# Nanobody variants against a Campylobacterota mRNA interferase

A lone tryptophan, on a strand near the N-terminus, marks the site considered here on an mRNA interferase from Campylobacterota. The rest of the site is mostly strands and loops, mixing aliphatic side chains with polar and charged ones.

Target sequence: MSINQGEIWLVNFDPSVGSEIQKARPAVVINDDVLGRFGLRIIVPITKYKEYYKDYPWIIKIENNAQNGLSKLSGIECFQVKSFSQDRFIKKLGTLPQNTIFKIHSTVLKTFNPAYEIMM

Starting nanobody (VHH): ELQLVESGGGLVQAGGSLTVSCAASGRTSGIYAMGWSRQAPGKERELVAGIGKNGDKSYADTVKGRFTISRDNAKNTLYLQMNSLKPEDTAMYYCAAVLGEDGYNADLYWGQGTQVTVSG

In silico complex, binder last:
Amino acid sequence: MSINQGEIWLVNFDPSVGSEIQKARPAVVINDDVLGRFGLRIIVPITKYKEYYKDYPWIIKIENNAQNGLSKLSGIECFQVKSFSQDRFIKKLGTLPQNTIFKIHSTVLKTFNPAYEIMM
Amino acid sequence: ELQLVESGGGLVQAGGSLTVSCAASGRTSGIYAMGWSRQAPGKERELVAGIGKNGDKSYADTVKGRFTISRDNAKNTLYLQMNSLKPEDTAMYYCAAVLGEDGYNADLYWGQGTQVTVSG
């Protein structure tokens, strides 16, 4: 089964605990494809967008369209990064453009507050 | 509550055909997507085929052209027609359903599986 960087999949997040994101929902695959051969994928979940998300720098607003397969205006939750088994993946919904993937990578990195400047 | 019960598995000769079924009962309204996954002994579960509420279908590359997913909405039954079966198709086949009208914050349900064994 091929699950590649930039794809959006419906993914099962359960079981979860505490403040972890729950249930099945869309998620975007962000890992280098070569690393996926170990049956794991690094993903960030996607939720319906709420107005107060504008105050959270780790959430990326994204419009739904035919290419990404999302049904609603959404937020990409870059703080809720998971390393998940491919067993959790249900159905491919669509894909994101490269520039959005770059933004996701940069936003995830910012949640680590790195002590060095990252060269592009 | 949504319940999923697979049936129709069995032993079949290589090159043969088999149809597996999945009967959905209980809260069947609001199903966003259904699909089939399989797990061979010692291997990770892999997605085989999916069908969305709008009838859109998807297939794993390993089964494309040989397997056909379909759904009878009147009977709330999901089917997988498997043709040109190979020994590597031997697996436990699981039905899955995603309950949640728009695919966000959705509940995932699994059946208990039906065994398909393809002998050379």

All structures and binding outcomes here are computed, and none is measured. Residues are numbered sequentially along each chain, without an antibody numbering scheme. Mutations are always in the binder, and each variant is built on and compared with the incumbent, the best design so far. The first incumbent is the starting nanobody, which has no reliable placement on the target.

## D56K/N105G

With D56K/N105G, predicted binding gets worse. The mutations reverse a charge in CDR2 and remove an amide side chain from CDR3. Glycine may loosen that loop, but neither design is placed well enough for contacts to explain the loss.

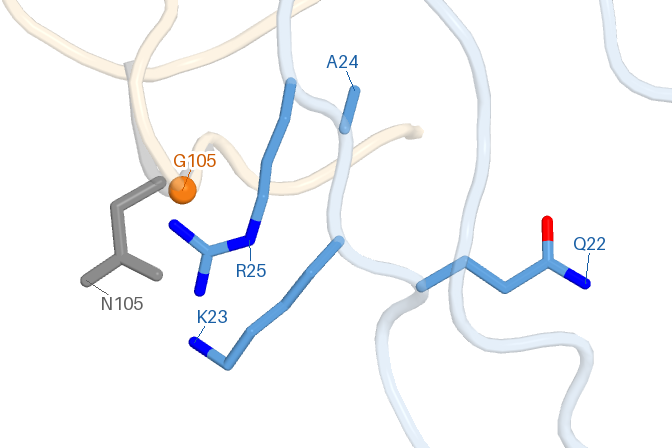
N105G is shown with the old side chain in gray, the new residue in orange, and target Gln22, Lys23, Ala24 and Arg25 in blue. These views use one predicted model apiece and draw its polar contacts as dashes; the text counts only contacts that most of the models share.

## Y32D/G103K/Y104F

Judged against the incumbent, Y32D/G103K/Y104F confers weaker predicted binding. CDR1 trades an aromatic ring for an acid, while CDR3 gains a long cation and loses a hydroxyl. The binding mode stays unresolved, so no particular contact can be blamed.

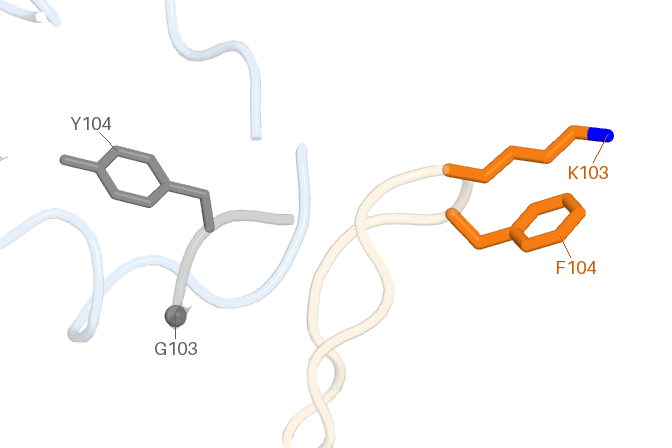
Y104F and G103K are shown with the old binder laid onto the new pose.

## D56Y/G103D/D107W

The D56Y/G103D/D107W variant shows reduced binding in the model. Aromatics replace aspartates in CDR2 and CDR3, and a new aspartate takes the place of a CDR3 glycine. Without a dependable structure before or after, the cause remains open.

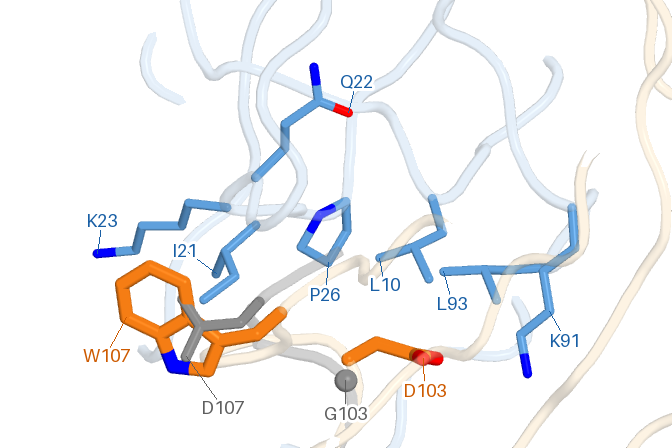
G103D and D107W are shown with target residues including Leu10, Lys23, Pro26 and Lys91.

## D102Y/N105R/A106W

Under D102Y/N105R/A106W, the interface is predicted to weaken. CDR3 becomes bulkier and more positive, which might sit poorly against a lysine-rich site, though there are no trustworthy contacts to support that reading.

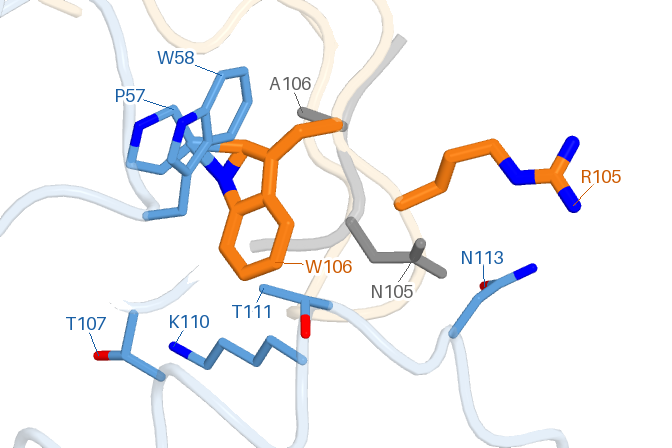
A106W and N105R are shown near target Pro57, Trp58, Lys110 and Thr111, with the old binder laid onto the new pose.

## I51D/G103L/L108Y

My read on I51D/G103L/L108Y is a loss in predicted affinity. A hydrophobic residue at the base of CDR2 becomes charged, and two CDR3 residues grow. The isoleucine at this point in a nanobody often faces inward, so aspartate could disturb the fold, but the docking is too uncertain to offer an explanation.

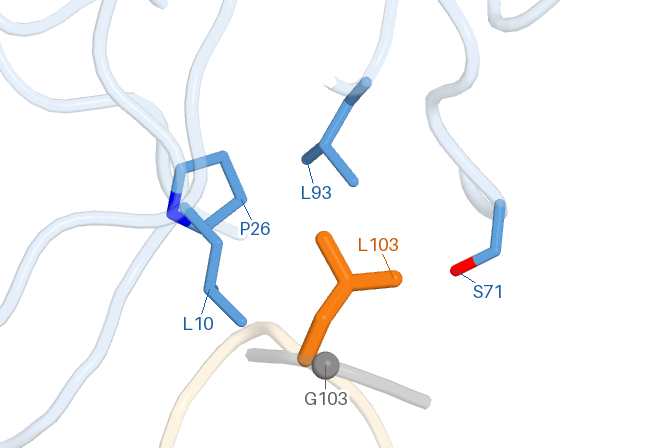
G103L is shown with target Leu10, Pro26, Ser71 and Leu93.

## I51M/G103N

When it comes to I51M/G103N, computed binding gets worse. The CDR2 position stays hydrophobic this time, while CDR3 again gives up Gly103. The loop may need glycine's backbone freedom, although the mutation is not isolated and the binder still has no settled position.

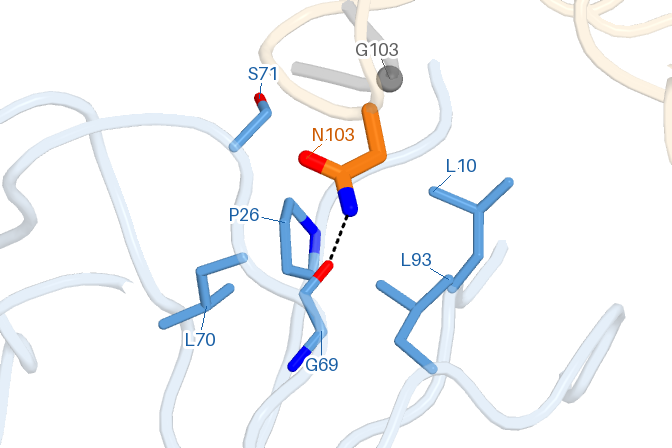
G103N is shown with target residues including Leu10, Pro26, Leu70 and Ser71.

## Y104Q/A106L/L108G

Compared with the incumbent, Y104Q/A106L/L108G diminishes predicted binding. CDR3 gains a larger hydrophobe at 106 but loses the ring at 104 and the whole side chain at 108. Neither complex is defined well enough to tell these effects apart.

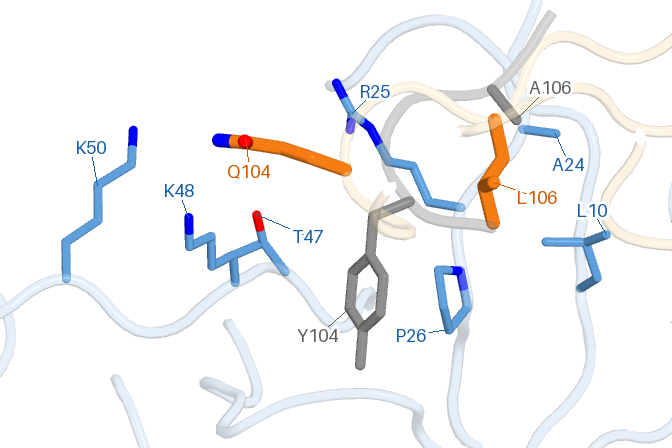
Y104Q and A106L are shown with target residues including Leu10, Ala24, Pro26 and Lys48.

## S58E/A106M

The S58E/A106M variant shows improved predicted binding and becomes the incumbent. The nanobody now takes a credible position on the target. Met106 in CDR3 rests against target Leu10 and Ala24, and its backbone hydrogen-bonds to the backbone of Ala24. Glu58 in CDR2 only grazes target Lys92.

Methionine plausibly reaches a nonpolar patch that alanine is too short to cover. That makes it the likelier contributor, but the two mutations arrive together and both are carried forward.

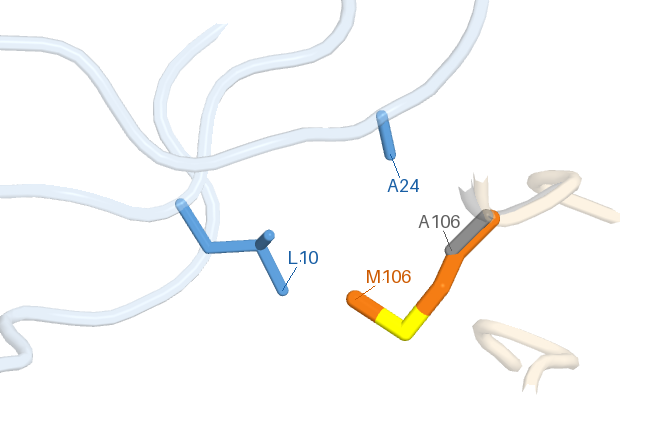
A106M is shown with target Leu10 and Ala24.

## E58R/D102E/Y104F

Under E58R/D102E/Y104F, the modelled interface becomes much weaker. In the incumbent's CDR3, Asp102 forms a salt bridge with target Lys48, makes a backbone hydrogen bond to Ser71 and leans on Lys72. Binder Tyr104 nestles among target Pro26, Ile46, Thr47, Lys48 and Lys72, hydrogen-bonding to Ser74 and to the Lys72 backbone.

The variant cannot be placed reliably. Phenylalanine lacks the hydroxyl for those hydrogen bonds, glutamate pushes the acid farther out, and Arg58 puts a positive charge where the binder approaches target Lys92. Any of these could contribute.

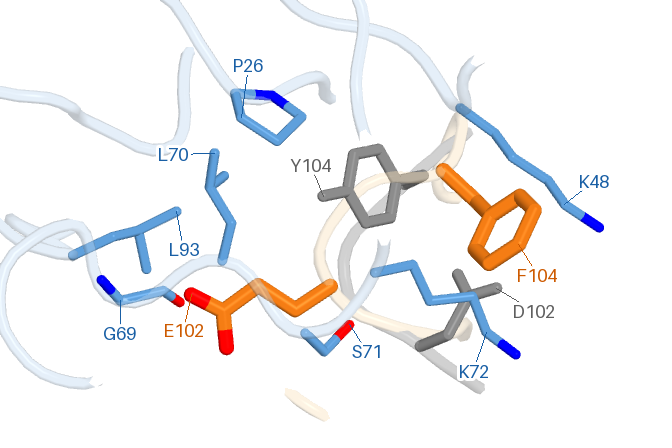
Y104F and D102E are shown with target residues including Pro26, Lys48, Ser71 and Lys72.

## E58K/Y59L/Y104F

I read E58K/Y59L/Y104F as a large loss in predicted affinity. In the incumbent, CDR2 residues Glu58 and Tyr59 merely brush target Lys92 and Met1, respectively, whereas Tyr104 is closely engaged. The defined binding mode disappears again. The missing Tyr104 hydroxyl is a natural suspect, but both variants that remove it from this incumbent also make position 58 positive.

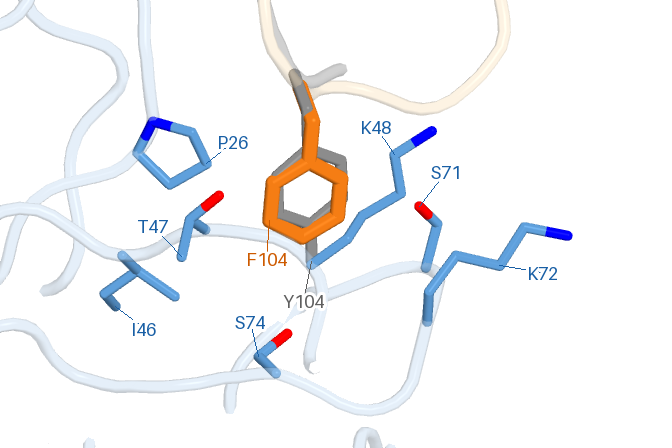
Y104F is shown with target residues including Pro26, Ile46, Lys48, Lys72 and Ser74.

## Y104V/N105Y

With Y104V/N105Y, predicted binding gets far worse. The incumbent's Asn105 lies against target Lys23, hydrogen-bonds to Arg25 and pairs backbone to backbone with Ala24. No dependable arrangement survives in the variant. Valine has neither the reach nor the hydroxyl of Tyr104, and a ring at 105 may fit badly where a compact amide sits.

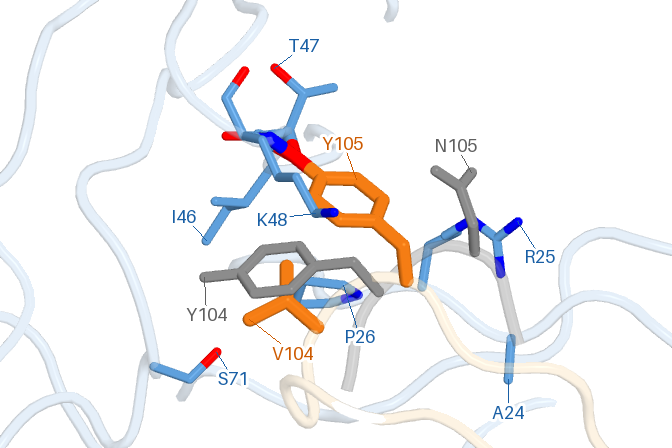
Y104V and N105Y are shown with target residues including Ala24, Arg25, Pro26 and Ile46.

## D102Y/M106Q

Judged against the incumbent, D102Y/M106Q confers sharply diminished binding in the model. Tyrosine cannot keep the salt bridge to target Lys48, and glutamine offers a polar amide where methionine meets Leu10 and Ala24. The variant's placement is uncertain, perhaps because charge pairing and hydrophobic contact suffer together.

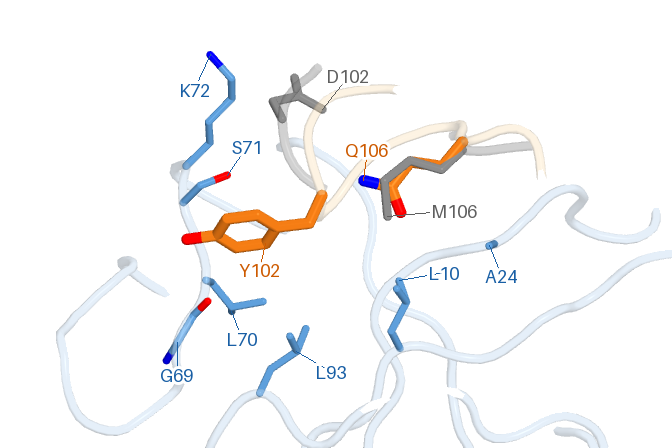
D102Y and M106Q are shown near target Leu10, Ala24, Ser71 and Lys72, with the variant laid onto the earlier design's pose.

## G103Y/M106E

The G103Y/M106E variant shows greatly reduced predicted binding. Binder Gly103 skims target Leu10, Arg25 and Pro26, so there may be little room for tyrosine. Glutamate at 106 would bring a charge onto the nonpolar patch, at a cost in desolvation. Both ideas are inferred from the incumbent, since the variant has no clear binding mode.

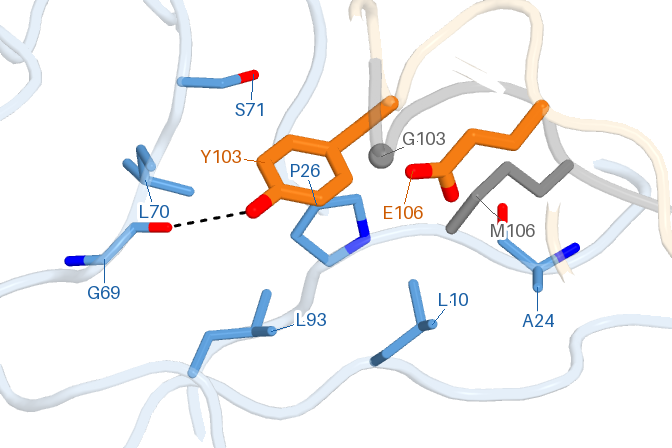
G103Y and M106E are shown with target residues including Leu10, Ala24 and Pro26.

## D102F/N105P

Under D102F/N105P, the interface is expected to become far weaker. Phenylalanine removes the acid facing target Lys48. Proline removes the amide that bonds to target Arg25, and its constrained backbone could upset the pairing with Ala24. The variant docks too uncertainly to show which matters more.

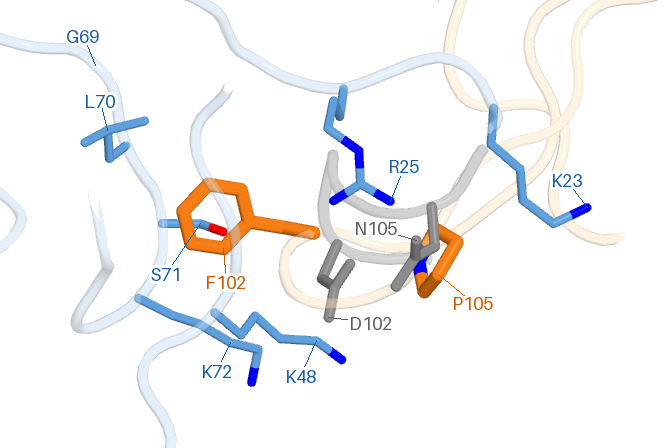
D102F and N105P are shown near target Lys23, Arg25, Lys48 and Lys72, with the variant laid onto the earlier design's pose.

## D56N/Y59H/M106Q

My read on D56N/Y59H/M106Q is a steep drop in computed affinity. The incumbent's Asp56 in CDR2 forms a salt bridge with target Lys91, which neutral asparagine cannot reproduce, while Tyr59 has only a glancing contact with target Met1. The variant loses its defined position, as does every variant that makes Met106 polar or charged, though always alongside other mutations.

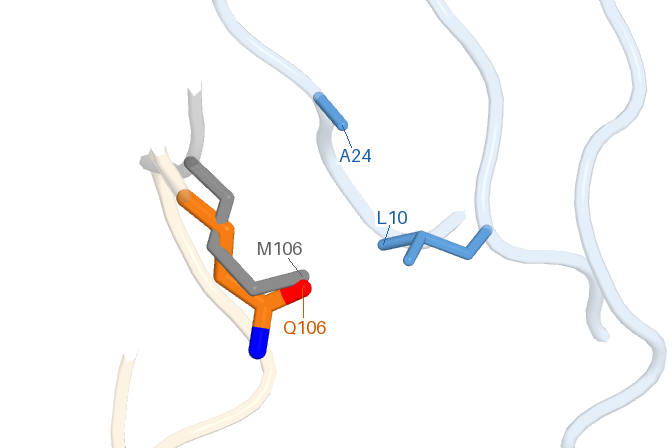
M106Q is shown with target Leu10 and Ala24.

## D102N/L108M

When it comes to D102N/L108M, predicted binding gets worse. Here the complex remains interpretable. Asn102 keeps the backbone hydrogen bond to target Ser71 and the contact with Lys72, but loses the salt bridge to Lys48. Farther along CDR3, Met108 retains leucine's contact with target Asn12 and also reaches Ile90. The likeliest reading is that the added packing does not repay the lost charge.

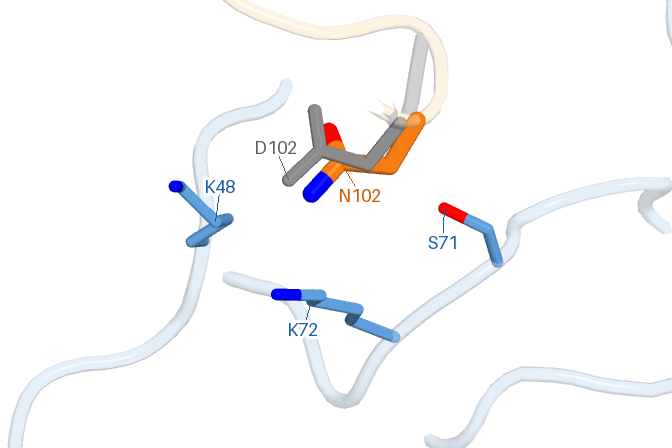
D102N is shown with target Lys48, Ser71 and Lys72.

## E58Q/D102Q/D107E

Relative to the incumbent, E58Q/D102Q/D107E confers weaker modelled binding. Two acids become amides, including the partner of target Lys48. Binder Asp107, which forms a salt bridge from CDR3 to target Lys23, keeps its charge but grows longer. Poorer charge pairing is a reasonable guess, although the new contacts cannot be assigned.

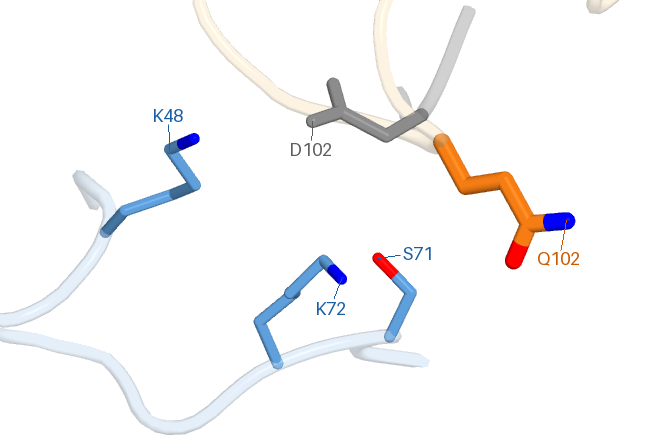
D102Q is shown with target Lys48, Ser71 and Lys72.

## Y32N/G50N/E58N

The Y32N/G50N/E58N variant shows greatly improved predicted binding and takes over as the incumbent. In CDR2, Gly50 has no consistent target contact, whereas Asn50 hydrogen-bonds to the backbone of target Ile90 and lies against Lys91. Asn58 sits lightly near target Met1, Lys91 and Lys92.

Some packing is given up. In CDR1, Asn32 only brushes target Leu10, on which Tyr32 rests, and binder Asp102 no longer leans on target Lys72. The new attachment through Asn50 may outweigh these losses, but no variant separates the three mutations, and all are carried forward.

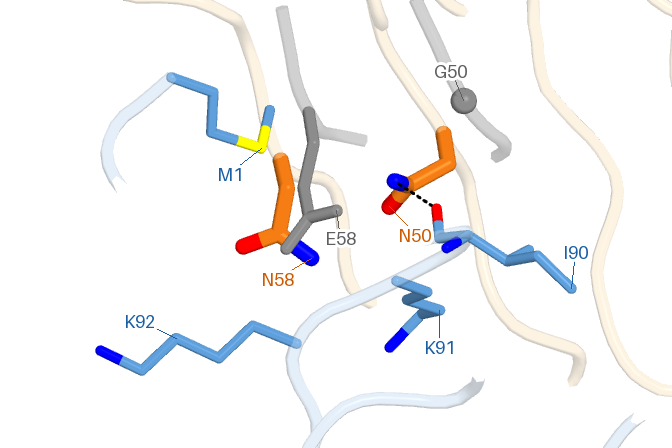
E58N and G50N are shown with target Met1, Ile90, Lys91 and Lys92.

## Y59F/D102N

Under Y59F/D102N, the predicted interface becomes much weaker. The incumbent's Tyr59 hardly reaches target Met1, while Asp102 both lies against and forms a salt bridge with target Lys48, and keeps its backbone hydrogen bond to Ser71. Both mutations nearly preserve shape, yet the variant has no reliable placement. Together with D102N/L108M, this points to the charge at 102, though a role for the Tyr59 hydroxyl cannot be excluded.

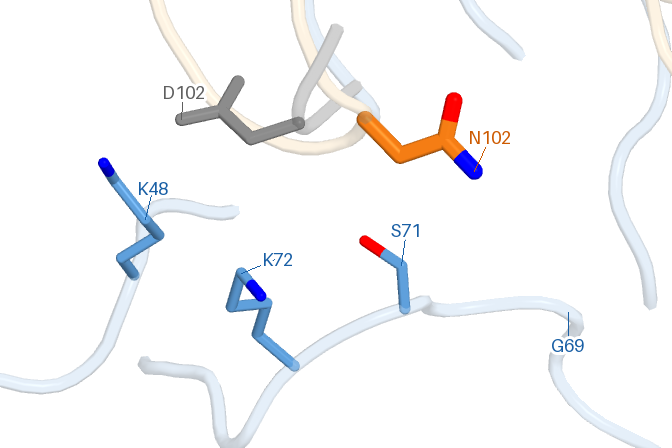
D102N is shown near target Lys48, Gly69, Ser71 and Lys72, with the variant laid onto the earlier design's pose.

## Y32N/G50N/S58N/A106M and the target's preferences

The best design overall is the Y32N/G50N/E58N variant, which differs from the start by Y32N/G50N/S58N/A106M. Its predicted binding is far better than that of the start, and its modelled interface carries moderate confidence.

Final sequence: ELQLVESGGGLVQAGGSLTVSCAASGRTSGINAMGWSRQAPGKERELVANIGKNGDKNYADTVKGRFTISRDNAKNTLYLQMNSLKPEDTAMYYCAAVLGEDGYNMDLYWGQGTQVTVSG

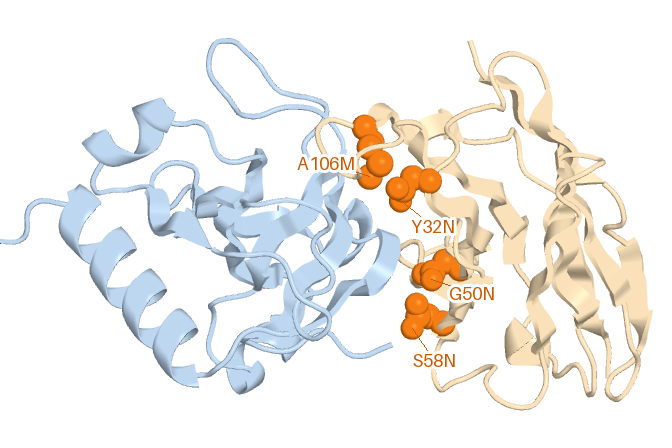
The whole final complex is shown with the target in pale blue, the binder in pale orange, and the side chains that differ from the start as orange spheres.

The predictions favor an interface carried mainly by CDR3. Tyrosine at 104 supplies a ring for the surface around target Pro26, Ile46 and Lys48, and a hydroxyl for Ser74 and the Lys72 backbone. A small amide at 105 bonds to target Arg25, a flexible hydrophobe at 106 covers Leu10 and Ala24, and both positions pair with the Ala24 backbone.

Around this core, they favor short acids facing the target's lysines: binder Asp102 with Lys48, Asp107 with Lys23 and Asp56 with Lys91. Target Ile90 takes a backbone hydrogen bond from binder Asn50 and aliphatic packing from Val98, Leu108 and framework Leu47. Leu47 also meets target Met1 and the site's tryptophan, Trp9, while framework Arg45 forms a salt bridge with target Asp87.

The predictions disfavor variants that replace Asp102, add a side chain at Gly103, alter Tyr104 or Asn105, make 106 polar, or put a positive charge at 58. Each of these cautions rests on combined mutations. The best-supported course is to keep the CDR3 stretch from Asp102 to Asp107 intact, with asparagines retained together at 32, 50 and 58.